User: The target is a bacterial NUDIX hydrolase.

Target sequence: MKHCPQCGTGVENKIPSGDTLHRAVCPACQTIHYENPKIVAGCIPEWENKILLCRRAIEPRLGLWTIPAGFMELGESTEEAAVRETLEEANADVRIHTLFGLFSLPHVSQVYVVYRAHLLNLNYKPGPESLEVQLVSLTDIPWAQLAFPVIHESLSRYVQDVQTARSNTHSAVVPPQKHRSSPSSS

Starting binder: NRSRRAQARVLEKYDEMLQAAESREEKKRVLRMQKRFLRRQAKYYIFIAFLGNLDDVEEEEDEEAFERQIEEKQERVSREFMRLLDEYLRRQ

Here is the predicted structure of the unmutated complex.
């Protein structure tokens, strides 16, 4: 934020009295403008031993794959946001099953809340922002074509949970991805 | 380019959804989706427009003055782009 949304005056980046962090402060109206991380909510829709993925129709990461997810709106719960985004991106009807994970991305000021969900029918089809919507087996997950590191992390943990018949709730910090590297020795 | 064509296709699909909507509530839902999409695209294109303006940057010996010039150019592009978007949304 560079200008006060109330009066248009250029803001100062400083630490207000009684605070520990820099904030945008309007020198004209003295309003302190706080900015907080965004919540991204989504789900892994399950049908038998397959999951539903969406292929992005627009930048960033045009043409790459993701789970249905998007920014949480004011006035809705994280579960409601996950269901809404799944309907919008894939025209898919889901019922939330369980919280799968909470992933912190401090470098982009985002928190991902990911659910496991039951896909209720096979009537899914691409929404306007999806090129494709596809139900894939776990062996057919397009690992090299996933849109974001957090999606790769989520699906990696999901596959492991399914393979070990565990129902974990995951919590992790996901760092930015640098360059492509060799698979880890782990 | 590919990004502009992809954006145009998405907007065209939203227009088709609006024309196909039979109830006022369906139209409102599609307009909310379109508005959210356009806001995300505006933020993305503000960043791209800022990168395109880097060739107009004047050299400054004062580091604070140079940083201020960069911030002012980015903010000018951002305000103009958001203003045009708001005008477009009002006409809908």
């Amino acid at each position: 934020m560079k200008h006060c949304p109330q009066c248009g005056t250029g803001v100062e980046n400083k630490i207000p009295s009684g605070d520990t962090l820099h904030r945008a402060v309007c020198p004209a109206c003295q309003t302190i403008h706080y900015e907080n991380p965004k919540i991204v909510a989504g789900c892994i829709p399950e049908w038998e031993n397959k999951i539903l993925l969406c292929r992005r129709a627009i930048e960033p990461r045009l043409g790459l794959w993701t789970i249905p997810a998007g920014f949480m709106e004011l006035g809705e719960s994280t579960e409601e946001a996950a269901v809404r985004e799944t309907l919008e991106e894939a025209n898919a009807d889901v019922r939330i099953h369980t919280l799968f994970g909470l992933f912190s991305l401090p470098h982009v000021s985002q928190v991902y809340v990911v659910y496991r969900a039951h896909l209720l029918n096979l009537n899914y089809k691409p929404g306007p922002e999806s090129l494709e919507v596809q139900l894939v087996s776990l062996t057919d997950i397009p690992w090299a074509q996933l849109a974001f590191p957090v999606i790769h992390e989520s699906l990696s943990r999901y596959v492991q949970d399914v393979q070990t018949a565990r129902s974990n709730t995951h919590s992790a910090v996901v760092p930015p991805q640098k360059h492509r590297s060799s698979p880890s020795s782990s | 380019n590919r990004s502009r064509r992809a954006q145009a296709r998405v907007l065209e699909k939203y227009d088709e959804m609006l024309q196909a909507a039979e109830s006022r509530e369906e139209k409102k839902r599609v307009l909310r989706m379109q508005k959210r999409f356009l806001r995300r695209q505006a933020k993305y294109y503000i960043f791209i427009a800022f990168l395109g303006n880097l060739d107009d940057v004047e050299e400054e010996e004062d580091e604070e003055a140079f940083e201020r010039q960069i911030e002012e150019k980015q903010e000018r592009v951002s305000r103009e782009f958001m203003r045009l978007l708001d005008e477009y949304l009002r006409r809908q």

Expert: All structures here are predicted, and the binding outcomes are computed from them rather than measured.

User: What do R36L and Y44G, in the binder's second helix, do?

Expert: This mutant is predicted to bind worse than the start, which remains our reference. R36 forms salt bridges with the target's E73 and E88, and Y44 rests against its E59. Leucine has no charge and glycine no side chain, so either loss could matter. The model cannot place the mutant reliably.

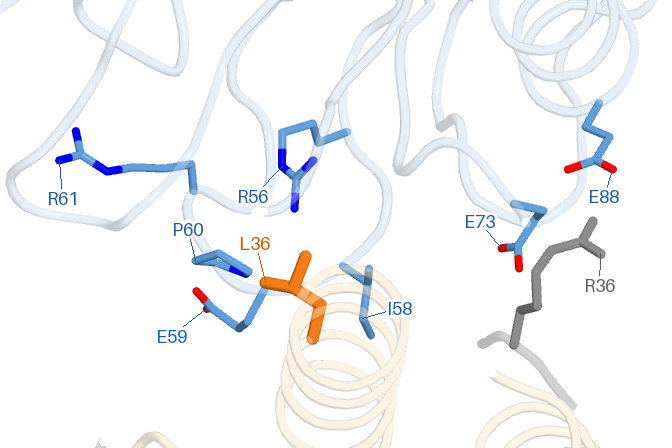
R36L is overlaid on the reference pose near target E73, E88 and the loop around E59, with the old side chain gray, the new orange and target residues blue. Throughout, dashed lines are the polar contacts of just the one model drawn; some don't hold up in repeat predictions, and the text doesn't count them.

User: What about F37W with Y44R, in the same helix?

Expert: Binding is less likely, by the model. F37 sits against target I58 and E129, and Y44 against target E59. Tryptophan may be too bulky, or arginine a poor substitute for a ring, but no dependable pose emerges to settle it.

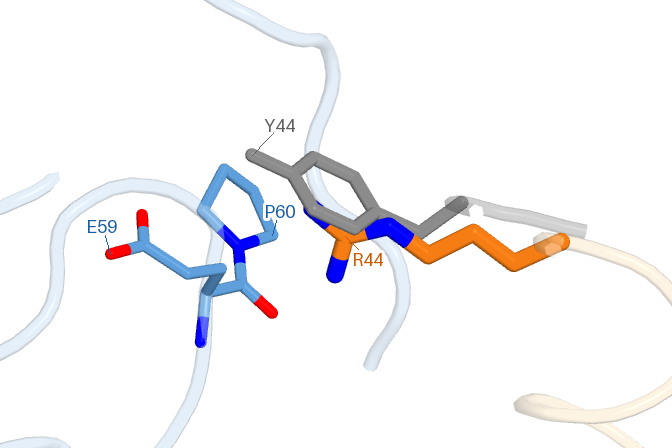
Y44R is shown with target E59 and P60.

User: And D55G, in a binder loop?

Expert: Predicted binding is about the same, so the reference stays. Neither residue keeps a contact with the target. The pose shifts and binder Y45 meets target G8, to no evident benefit.

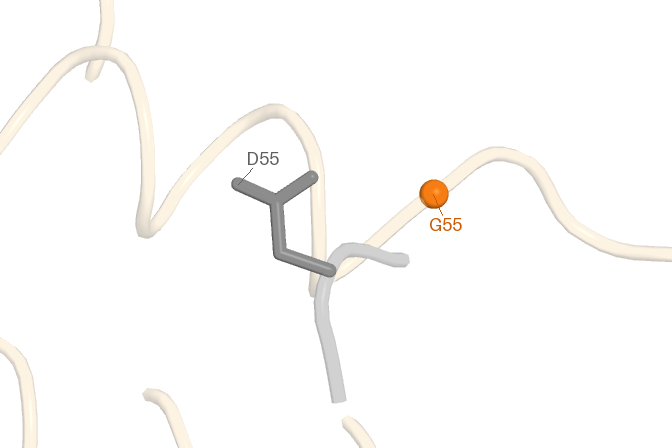
D55G is shown with the old binder laid onto the new pose and no target residue nearby.

User: What does R79E do in the third helix?

Expert: It leaves predicted binding essentially unchanged and is not kept. Position 79 does not engage the target with either charge, which probably explains the tolerance. Elsewhere, binder Q7 comes against target I58.

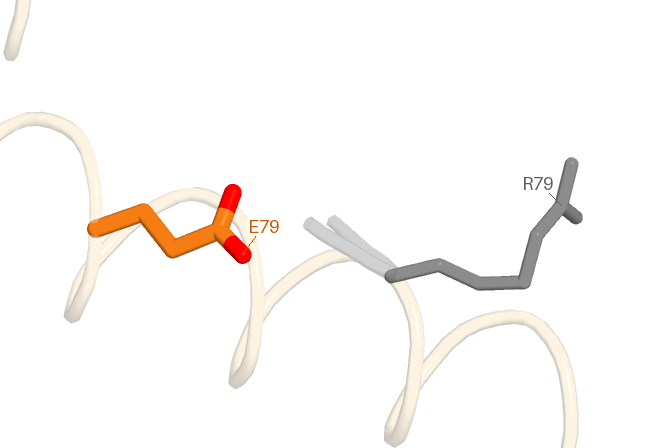
R79E appears with the old binder superposed on the new pose and no target residue in range.

User: How do R40L and E71P fare?

Expert: The pair is predicted to bind far worse, and its placement is uncertain. R40 lies against target F71 and pairs with target E129, while binder E71 forms a salt bridge with target K2. Both charges go, and proline may also disrupt the third helix, so the blame cannot be divided.

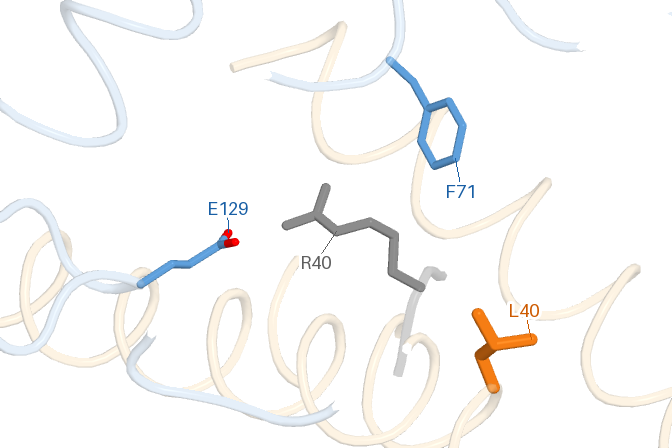
R40L is overlaid on the reference pose beside target F71 and E129.

User: What happens with K43E and I48P?

Expert: This mutant is predicted to bind better and becomes the reference. In the second helix, K43 has no lasting partner, whereas E43 forms a salt bridge with target K38. Binder S3 also gains a hydrogen bond to target E59. Loop position 48 stays out of contact. Reversing a positive charge near a lysine could help, as could stiffening the loop, but neither mutation is tested alone.

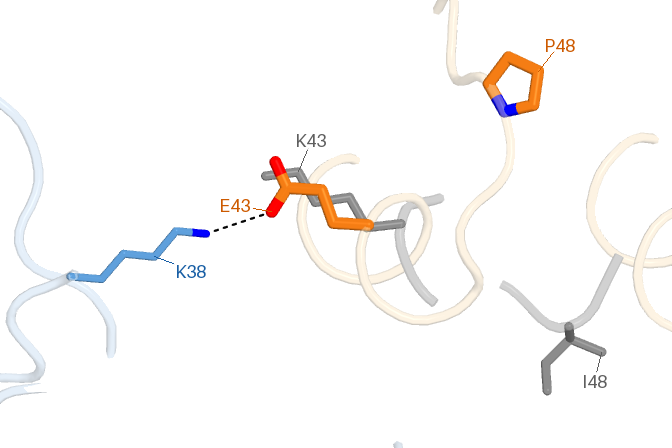
K43E and I48P are shown with target K38.

User: On that reference, what about F37Y and E43Q?

Expert: The model finds binding about as likely, and neither is adopted. Y37 lies against target I58 and E129 as F37 does, so the added hydroxyl seems tolerated. Q43 only grazes target K38, and binder S3 loses its hydrogen bond, suggesting that neither this bond nor the K38 bridge is essential.

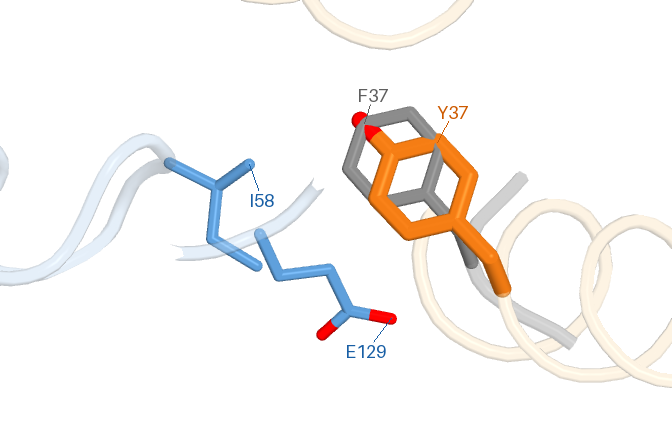
F37Y is shown with target I58 and E129.

User: And V10Q with F37E?

Expert: Predicted binding is far worse, with no trustworthy pose. V10, in the first helix, touches target I58 and P128, and F37 also covers I58. Polar replacements probably spoil this hydrophobic patch, and E37 may be repelled by target E129.

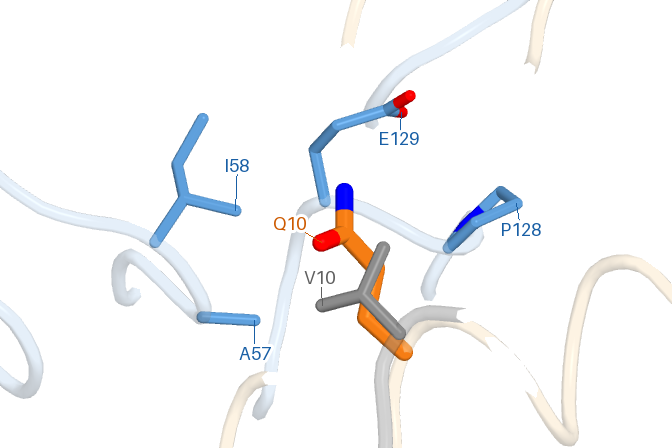
V10Q is shown with target A57, I58, P128 and E129.

User: What do F47L and V77I do?

Expert: They make binding more likely, by the model, and both enter the reference. Neither loop position 47 nor third-helix position 77 holds a target contact before or after, and binder S3 loses its hydrogen bond to target E59. The contacts do not explain the gain.

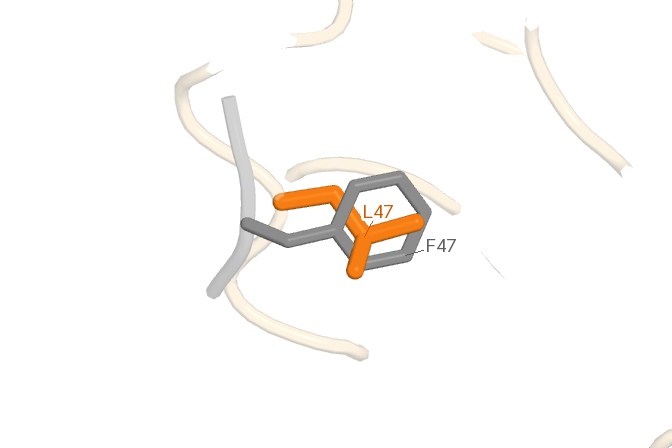
F47L is shown with no target residue close enough to draw.

User: How does V10I fare?

Expert: It is predicted to bind far worse. Isoleucine keeps valine's contacts with target I58 and P128 and also reaches A57. However, binder R36 loses its bridge to target E73, and binder Q41 comes away from target I58. The extra carbon may nudge the second helix out of a close fit.

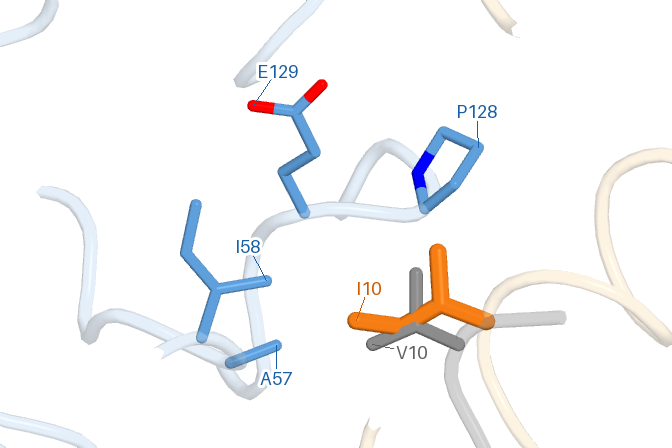
V10I is shown among target A57, I58, P128 and E129.

User: What about Y14N, a turn along the first helix?

Expert: By the model, this mutant is far less likely to bind. N14 still touches target P128 but lacks tyrosine's hydrogen bond to target E129, probably because it is too short. Binder M33 moves against P128, and binder R39 replaces R36 in pairing with target E73, but these contacts evidently do not compensate.

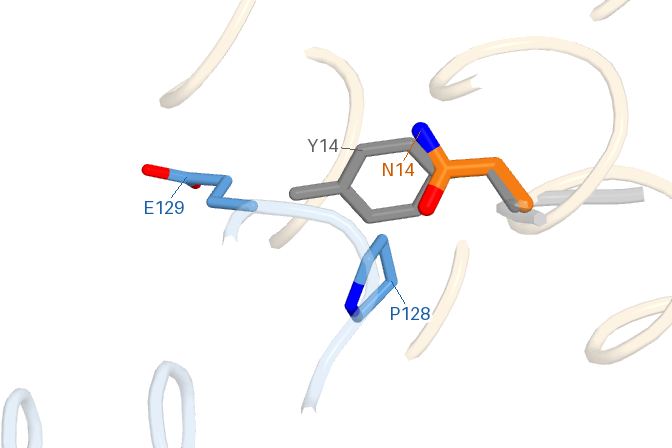
Y14N is shown with target P128 and E129.

User: And Q41R, in the second helix?

Expert: Predicted binding hardly changes, so Q41 stays. Arginine keeps the contact with target I58 and adds a hydrogen bond to the backbone of target E59. Meanwhile, binder R40 trades its bridge with target E129 for one with E73, bonds to the backbone of F71 and nears the like-charged R84. The gains and losses may cancel.

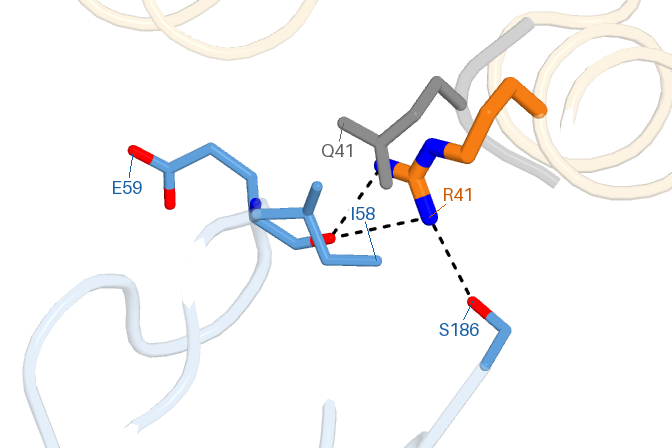
Q41R is shown with target I58, E59 and S186.

User: What happens with R2I and R36V?

Expert: The model predicts far worse binding and finds no convincing pose. In the reference, R2 of the first helix pairs with target E59 and leans on L62, while R36 bridges to target E73 and E88. Hydrophobic side chains cannot pair with these acids, which probably contributes.

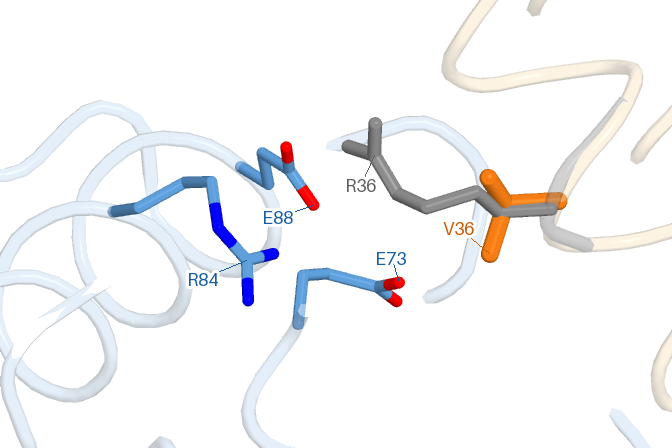
R36V is overlaid on the reference pose near target E73, R84 and E88.

User: What about M33K with R36Q?

Expert: These are predicted to bind worse. K33 keeps methionine's contact with target E88 and adds a salt bridge, but sits near the positive target R84. Q36 offers only a hydrogen bond to target E73 in place of arginine's bridges, and binder Q41 loses target I58. A positive charge one turn away seems unable to stand in for R36.

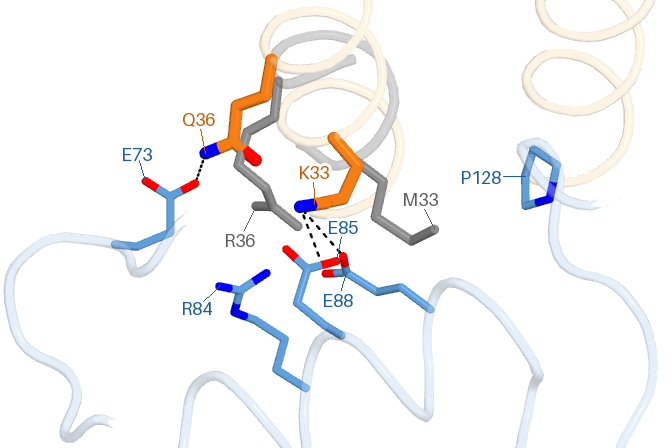
R36Q and M33K are shown with target E73, R84, E85, E88 and P128.

User: What does E43A do?

Expert: Binding is predicted to be much the same, and the reference keeps E43. Alanine gives up the salt bridge to target K38, which therefore seems dispensable. The earlier gain from K43E and I48P may owe more to removing lysine or adding proline.

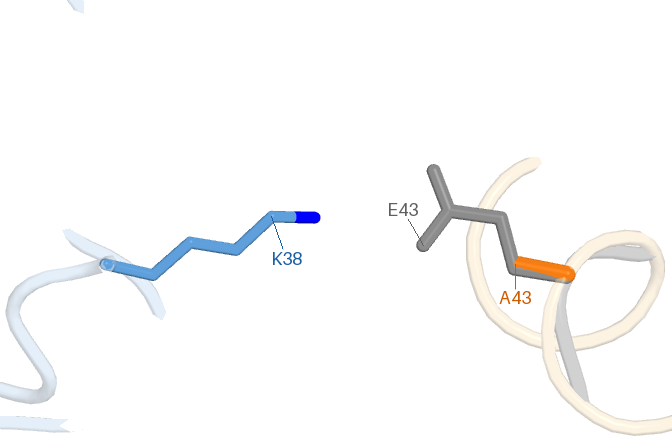
E43A is shown with target K38.

User: And L85F, in the third helix?

Expert: This mutant is predicted to bind far better and becomes the reference. Neither side chain has a persistent target contact, though binder Y14 now rests against target E129 as well as hydrogen bonding to it. The larger ring might adjust the binder's own packing, but the contacts alone do not explain so large a gain.

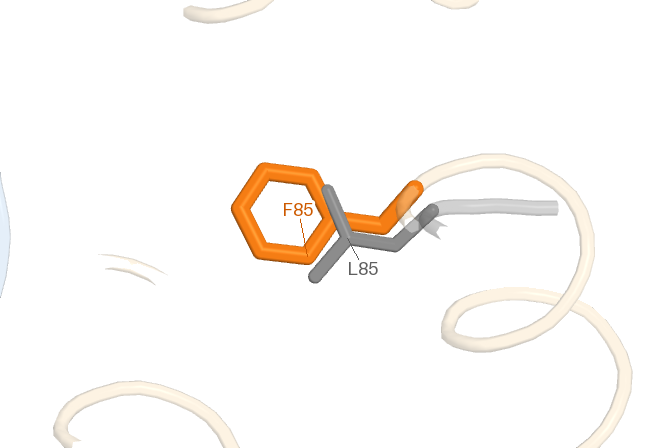
L85F is shown with no target residue within drawing range.

User: Which design is best overall?

Expert: The one carrying K43E, F47L, I48P, V77I and L85F, which has a confidently modelled interface and is predicted to bind far better than the start.

Final binder: NRSRRAQARVLEKYDEMLQAAESREEKKRVLRMQKRFLRRQAEYYILPAFLGNLDDVEEEEDEEAFERQIEEKQERISREFMRLFDEYLRRQ

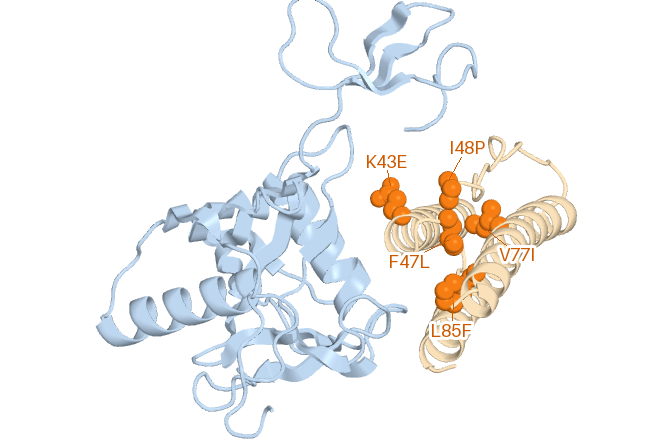
The final complex shows the target in pale blue, the binder in pale orange and side chains that differ from the start as orange spheres.

User: What does this target want from a binder?

Expert: The predictions favor a close hydrophobic fit around target I58 and P128, with valine at binder position 10, phenylalanine or tyrosine at 37, and a tyrosine at 14 that reaches target E129. Around this patch, they favor keeping binder R36 against target E73 and E88, R2 against target E59, R40 on target F71 and Y44 on target E59 and P60, although the evidence for these and for position 37 comes from paired mutations.

They disfavor enlarging V10, shortening Y14, putting glutamine and glutamate into the hydrophobic patch, and replacing those arginines with neutral residues. Binder positions 41, 43, 55 and 79 tolerate the substitutions tried. Away from the interface, the predictions favor F85, and L47 together with I77, possibly because they support the helices that meet the target.